A tryptophan on one helix of a bacterial DUF309 domain-containing protein is the most distinctive residue of the site considered here. The site also offers other hydrophobic side chains, histidines, asparagines, a run of helical glutamates and an acidic C-terminal tail. The binder is a helical miniprotein of 70 residues.

Target sequence: MADYDPRYLAGVRLFNEEAFFEAHEVWEGLWLETSGEAKRFYQGLIQAAVCLLHLSNRNYRGAARLYHSARQYMQAYGRHYLGLDIEEFWRKMEATCRPYLESKQPPAEEPAVYPQISLHPEPVSWPAPETFLPGEEES

Starting binder: MSKEEFLEFLARLGFLPGDVVGLSPEDQERTRRHLRRRFREEFPDRSDEEFDRLYRDAMREAAEALARQQ

The predicted pose of the binder on its target:
């Protein structure tokens, strides 16, 4: 059982719940406070979550831009990093995104399947994601 | 802050104005509030009013650019 940063895990939970906006928010908080090796990896995850947010809103130009940028960020980390199989992750991202990003006539229906993240070794426990989300702010 | 620096900030977070205009109105407002908070956190010496001006101008330009493509 591995002991991961709680904000990393919260983002994974949100990502797996297809709460992509919230996932990127949590990972941005983590990214901002990271000064070491993992910083660019988190940048890649953030952009992957925002890619899927844009995809779900049929904003394929934004999704495509972030897809490619996120993939480049994460490719630098080889196959496995922080419990993630990066090759498997990008196979799933590609399967979800390619029909919409590489077609002049993308499907009318939403993607049937969004990527799911599994971490190995398995986390000891999963935090409640609400702990790391910002409170509402009126402006 | 220059327009170019501001756009680089938005691009890094994944919310360039040209992409934000494609989100639902609810998500556009969530995005604006999120970006404003991140601007405050990342640039604590800059005012909320500076963000509001830069963001409003960038979003207006994106909307105008979209309209010209019609």
């Amino acid at each position: 059982m591995a002991d991961y940063d709680p904000r990393y895990l919260a983002g994974v939970r949100l990502f797996n719940e297809e709460a992509f906006f919230e996932a990127h928010e949590v990972w941005e908080g983590l990214w901002l406070e990271t000064s070491g090796e993992a910083k660019r990896f988190y940048q890649g995850l953030i952009q992957a979550a925002v890619c899927l947010l844009h995809l779900s809103n049929r904003n394929y130009r934004g999704a495509a831009r972030l897809y490619h940028s996120a993939r480049q960020y994460m490719q630098a980390y080889g196959r496995h990093y922080l419990g993630l199989d990066i090759e498997e992750f990008w196979r799933k991202m590609e399967a979800t995104c390619r029909p919409y990003l590489e077609s002049k006539q993308p499907p009318a229906e939403e993607p049937a399947v969004y990527p799911q993240i599994s971490l190995h070794p398995e986390p000891v426990s999963w935090p409640a994601p609400e702990t790391f989300l910002p409170g509402e702010e009126e402006s | 802050m220059s327009k170019e620096e501001f756009l680089e900030f938005l691009a890094r977070l994944g919310f360039l104005p040209g992409d934000v205009v494609g989100l639902s109105p609810e998500d556009q407002e969530r995005t604006r509030r999120h970006l404003r908070r991140r601007f405050r956190e990342e640039f604590p010496d800059r005012s909320d009013e500076e963000f509001d001006r830069l963001y409003r101008d960038a979003m207006r330009e994106a909307a105008e650019a979209l309209a010209r493509q019609q």

All structures and outcomes below are computed rather than measured, so real binding may differ.

At the start, binder F15 sits in a loop and rests against target F21, H24, V50 and L53. Binder helix 3 presents R30, R37 and R38 to target E22, E25 and E28, respectively. Each step makes substitutions in the best binder so far, called the reference, and is judged against it.

## Step 1: D19F and R33K

D19F in helix 2, with R33K in helix 3, is predicted to impair binding. Binder F19 keeps the backbone hydrogen bond to target N59, but only lies against target R65, where aspartate forms a salt bridge. Position 33 grazes the target's tail either way. The lost charge pair is the likelier cause, although this step cannot separate the substitutions.

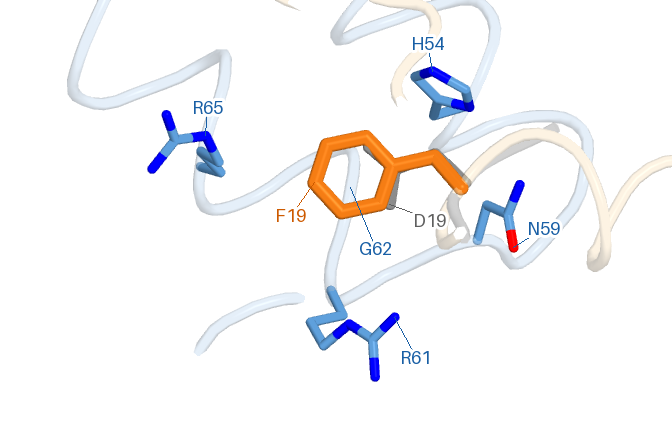
D19F near target N59, G62 and R65, with the old side chain gray, the new one orange and target residues blue. In every panel, a dashed line is a polar contact in that particular model; the discussion ignores those that don't recur across predictions.

## Step 2: P17D

The helix 2 substitution P17D is predicted to be deleterious. The proline has no stable target contact, yet the variant cannot be placed reliably on the target. Proline may help shape the start of this helix, but the contacts offer no explanation.

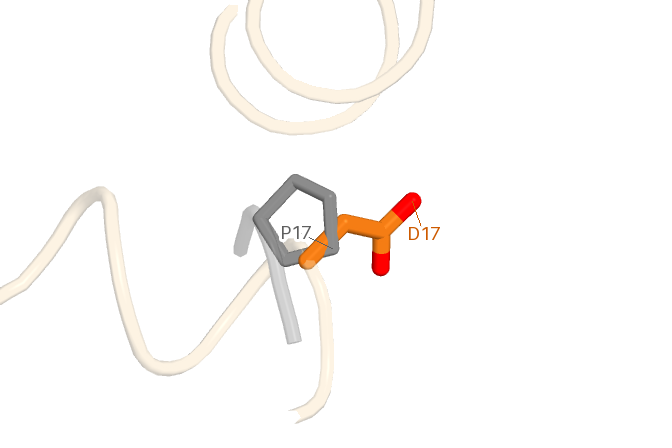
P17D, with no target residue close enough to be drawn.

## Step 3: R40Y

R40Y in helix 3 is predicted to be neutral. Neither side chain engages the target consistently in this design, so there seems little to gain or lose. The reference stands.

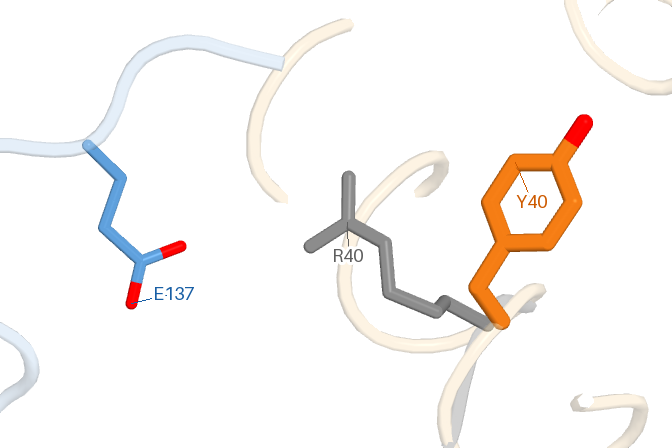
R40Y beside target E137.

## Step 4: T31F

With T31F in helix 3, the design is predicted to bind more weakly. Threonine only brushes target F21, whereas phenylalanine presses against target F21 and L53. Meanwhile, binder F15 loses target H24 and V50, and binder G14 loses its backbone hydrogen bond to target H54. The new ring appears to compete with F15 for the same surface.

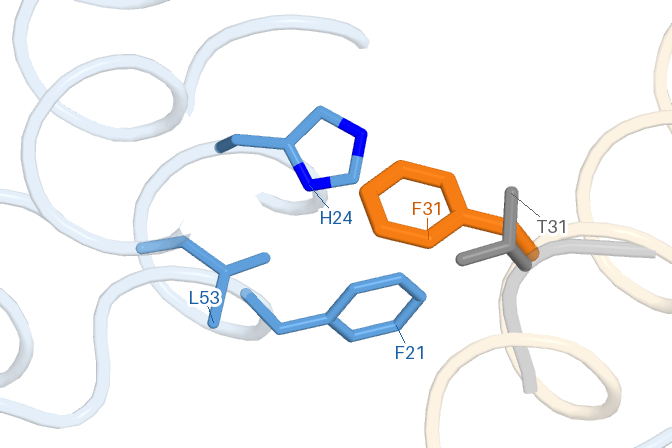
T31F with target F21, H24 and L53.

## Step 5: R32Y and R33N

Together, R32Y and R33N in helix 3 are predicted to leave binding unchanged. Both arginines merely skim the target's tail, as does the new asparagine, and the tyrosine makes no lasting contact. Binder D19 gains a hydrogen bond to the backbone of target G62 without evident benefit. The starting design remains the reference.

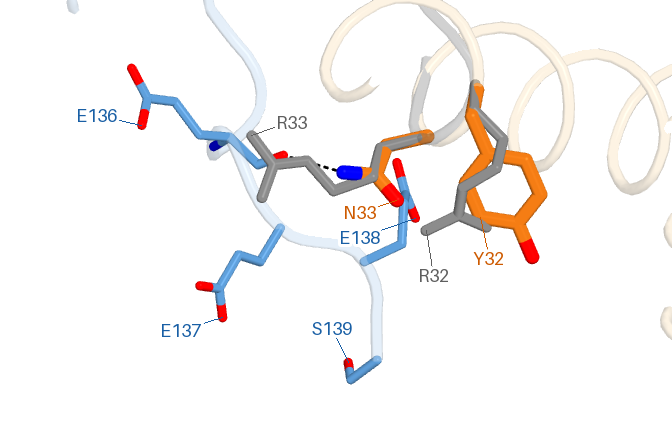
R32Y and R33N alongside target E136 to S139.

## Step 6: V21E and D52E

V21E in helix 2 and D52E in helix 4 are jointly predicted to improve binding. Neither position holds a target contact before or after. Elsewhere, binder R12 gains a backbone hydrogen bond to target Q47, and binder D19 and R33 settle against target H54 and E137, respectively. The effect is presumably indirect and cannot be assigned to either glutamate. Both enter the reference.

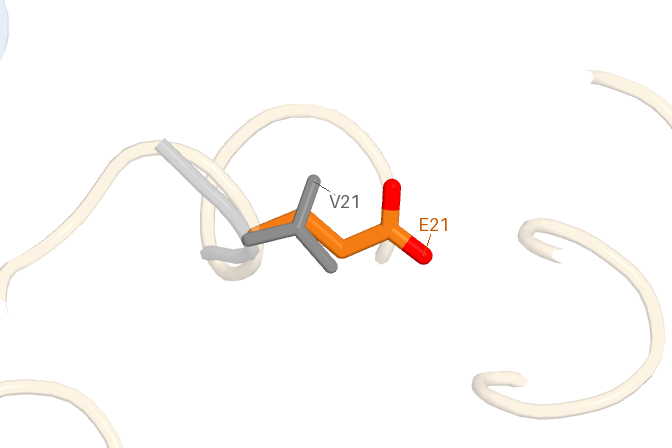
V21E, with no target residue near enough to show.

## Step 7: R30K and E41K

The helix 3 pair R30K and E41K is predicted to impair binding severely. In the reference, binder R30 lies on target F21 and forms a salt bridge with target E22, while binder E41 touches target L32. The variant has no dependable modelled position, so the damage cannot be traced to a particular contact or substitution.

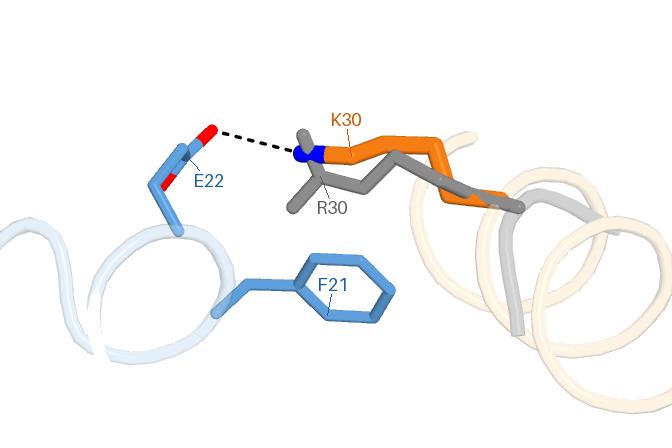
R30K with target F21 and E22.

## Step 8: E42K

E42K, further along helix 3, is predicted to be deleterious. The glutamate rests against target W31, and lysine gives up that contact. Binder R12 also loses its backbone hydrogen bond to target Q47. New packing elsewhere, including binder R38 against target L32, apparently fails to compensate. Extra positive charge does not automatically suit an acidic target.

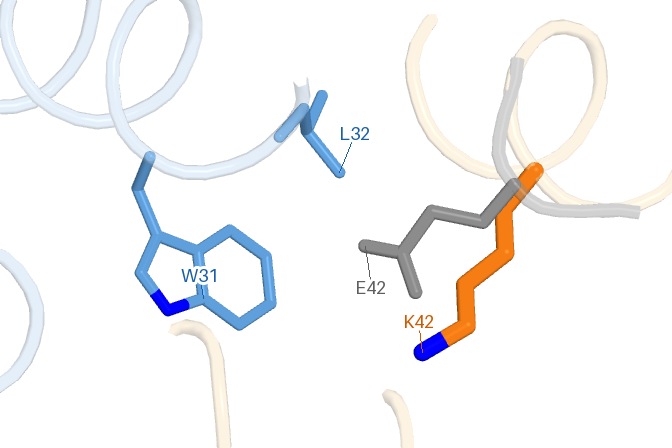
E42K near target W31 and L32.

## Step 9: R38G

The R38G variant is predicted to bind more weakly. Arginine both lies along target E28 and pairs with its charge, and glycine has no side chain to do either. Glycine may also loosen helix 3.

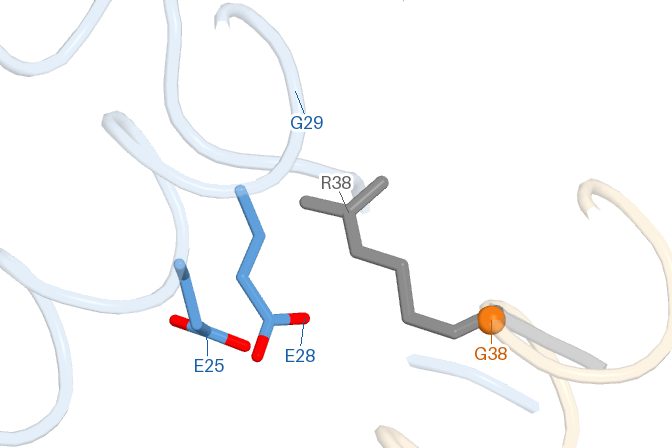
R38G opposite target E25, E28 and G29.

## Step 10: R36I

R36I in helix 3 is predicted to impair binding. Arginine donates a hydrogen bond to the backbone of target E138 and touches target S139, while isoleucine keeps neither contact. Binder R33 and R40 also let go of target E137, which suggests that these arginines hold the acidic tail cooperatively.

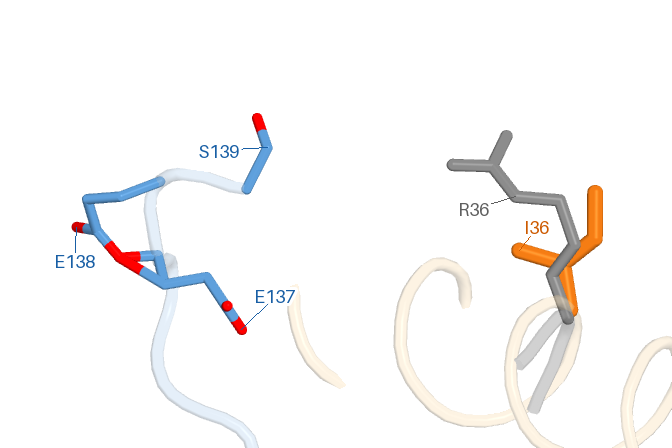
R36I beside target E137, E138 and S139.

## Step 11: R30Q

R30Q is predicted to be deleterious. Glutamine preserves the packing against target F21 but, being uncharged, cannot form the salt bridge with target E22. Binder R33 also loses target E137. Packing alone seems insufficient at position 30, and the lysine variant of step 7 leaves open whether any other positive side chain would serve.

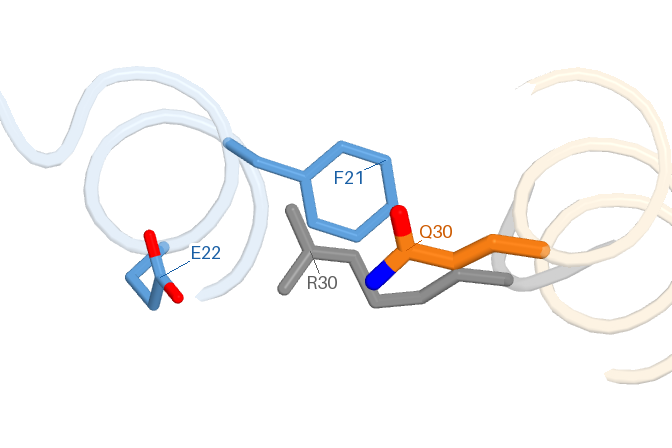
R30Q with target F21 and E22.

## Step 12: D19F

On its own, D19F is predicted to weaken binding. The ring contacts target G62 and R65, but the salt bridge to R65 and the packing against target H54 disappear. Binder L16 also parts from target R65. With R33K absent, this step supports the inference that a carboxylate suits this arginine better than an aromatic ring does.

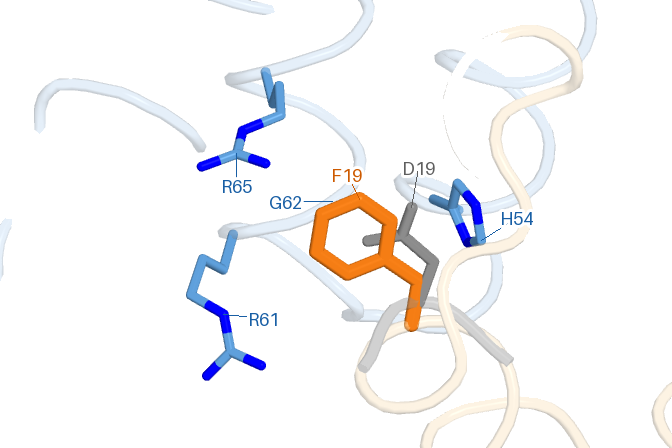
D19F among target H54, R61, G62 and R65.

## Step 13: L13K

L13K in helix 1 is predicted to be neutral and is not retained. Lysine keeps leucine's contact with target E28 and adds a salt bridge to it. However, binder H34 loses its hydrogen bond to the same glutamate, and some contacts with the target's tail lapse. The gain and losses may cancel.

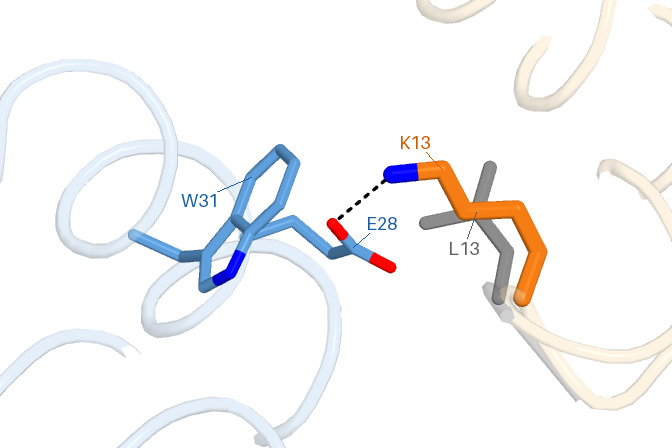
L13K near target E28 and W31.

## Step 14: T31F

In the current reference, T31F is predicted to be strongly deleterious. Where threonine hardly reaches target F21, the ring covers target F21, H24 and L53. Binder F15 loses target H24, and the backbones of binder R12 and G14 lose their hydrogen bonds to target Q47 and H54. As in step 4, the added bulk seems to displace the neighbouring binder loop.

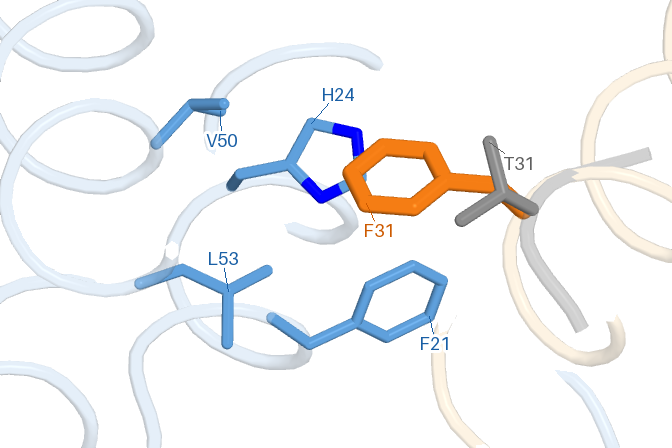
T31F amid target F21, H24, V50 and L53.

## Step 15: L13A

L13A is predicted to be beneficial and joins the reference. Leucine leans on target E28, whereas alanine only grazes target E28 and V50. No substantial new contact accounts for the gain. A short side chain may relieve crowding beside the glutamate, which would also fit the lack of benefit from the long lysine.

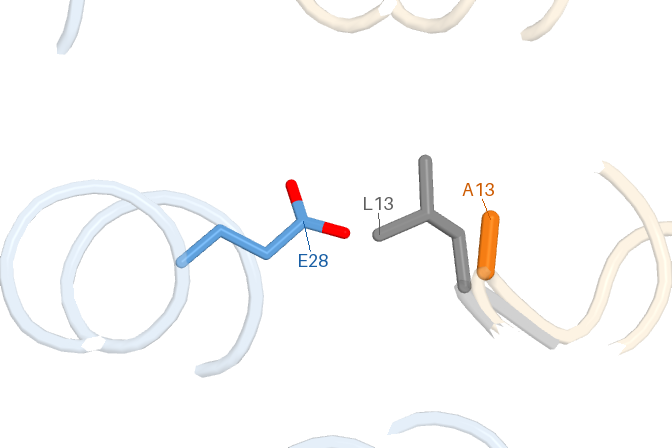
L13A beside target E28.

## Step 16: T31F

With alanine now at position 13, T31F is predicted to impair binding greatly. Threonine's glancing contact with target F21 gives way to a complex that cannot be modelled with confidence. The crowding inferred earlier plausibly persists.

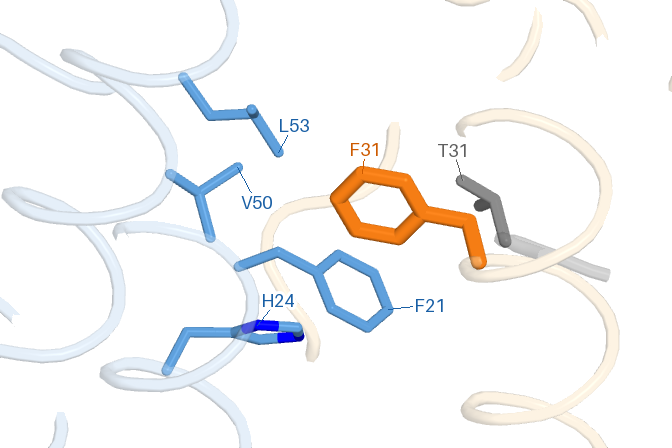
T31F with target F21, H24, V50 and L53.

## Step 17: G14R

With G14R, in the loop after helix 1, the design is predicted to bind more tightly. Glycine offers only a backbone hydrogen bond to target H54. Arginine instead forms a salt bridge with target E28, lies against target W31 and I46, and hydrogen-bonds to target Q43. Its long hydrocarbon stem and charged tip appear well matched to this mixed surface.

Binder R12 gives up its backbone hydrogen bonds to target Q43 and Q47, while binder S24 and D27 gain hydrogen bonds to target N57. The substitution is carried forward.

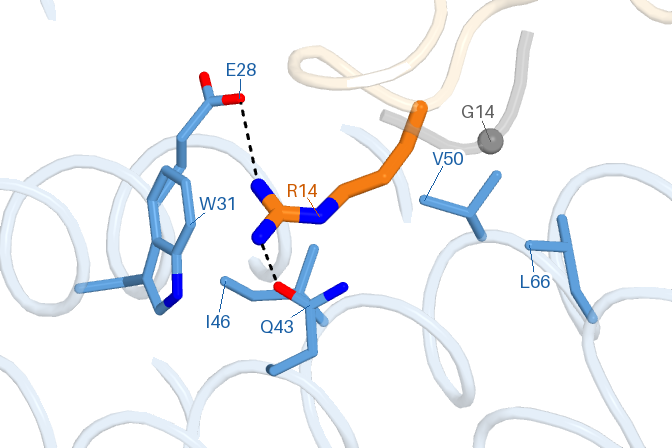
G14R with target E28, W31, Q43 and I46.

## Step 18: R40M

R40M is predicted to be strongly deleterious. In this reference, the arginine forms a salt bridge with target E137. Methionine has no persistent contact, and binder R33 and R36 lose contacts with the tail as well. The contrast with the neutral R40Y probably reflects context, since in step 3 the arginine has no steady salt bridge to lose.

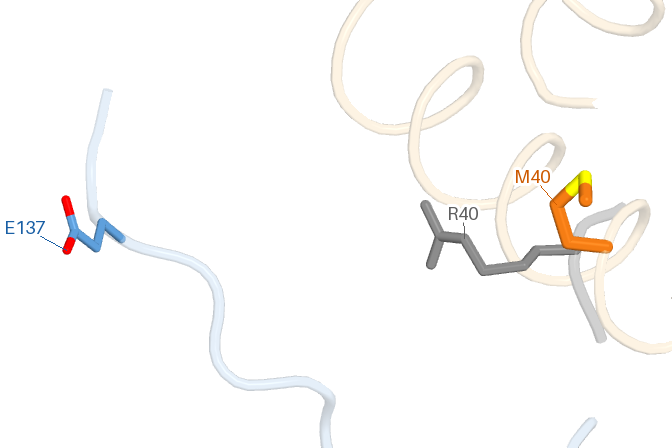
R40M beside target E137.

## Step 19: L23N

L23N, in the loop before helix 3, is predicted to improve binding and is kept. Leucine rests against target L53, H54 and N57. Asparagine stays against N57 and forms hydrogen bonds with target H54 and N59, while binder S24 adds a hydrogen bond to target N57. An amide seems a better partner than a hydrocarbon for this largely polar patch.

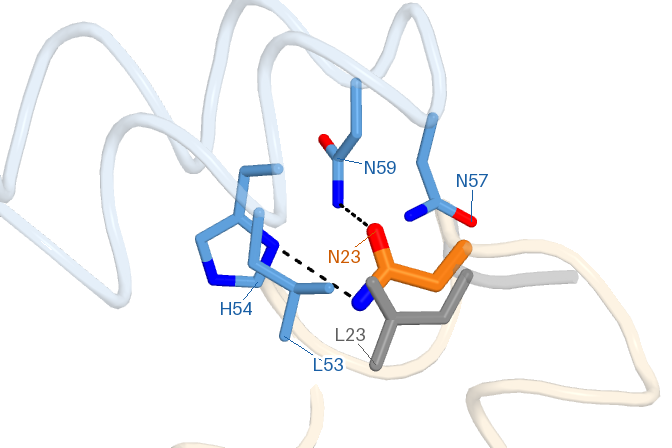
L23N among target L53, H54, N57 and N59.

## The resulting design

The best design carries L13A, G14R, V21E, L23N and D52E, and is predicted to bind far more tightly than the starting binder, with a confidently modelled interface.

Final binder: MSKEEFLEFLARARFLPGDVEGNSPEDQERTRRHLRRRFREEFPDRSDEEFERLYRDAMREAAEALARQQ

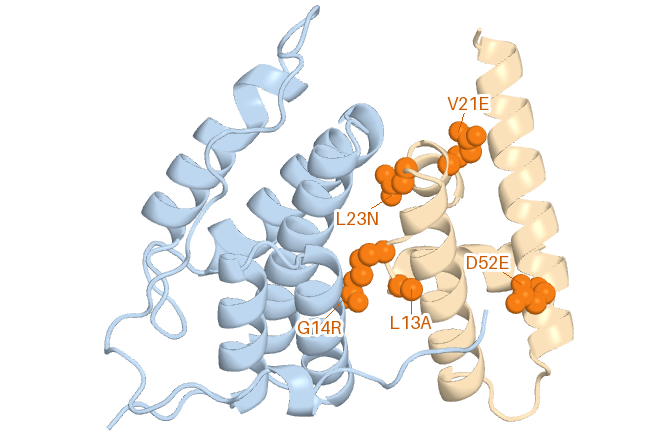
The final complex, with the target pale blue, the binder pale orange and the side chains that differ from the start as orange spheres.

## What the target wants

The predictions favor an aromatic anchor, binder F15, on the patch formed by target F21, H24, V50 and L53, although no step replaces it directly. Beside it, they favor a small residue at binder position 13 and an arginine at 14 that reaches target E28, W31, Q43 and I46. The polar edge suits aspartate at binder position 19, facing target R65, and asparagine at 23, facing target H54 and N59. Glutamates at binder positions 21 and 52 are favored as a pair, without direct contacts.

Along binder helix 3, the predictions favor arginines with specific acidic partners: R30 for target E22, R38 for target E28, and R36 and R40 for the tail around target E137. Binder H34 and R37 also sit in the interface but are untested. The predictions disfavor removing the established charge pairs, replacing binder P17 with aspartate or E42 with lysine, and placing a bulky ring at binder position 31, where it appears to compete with the anchor.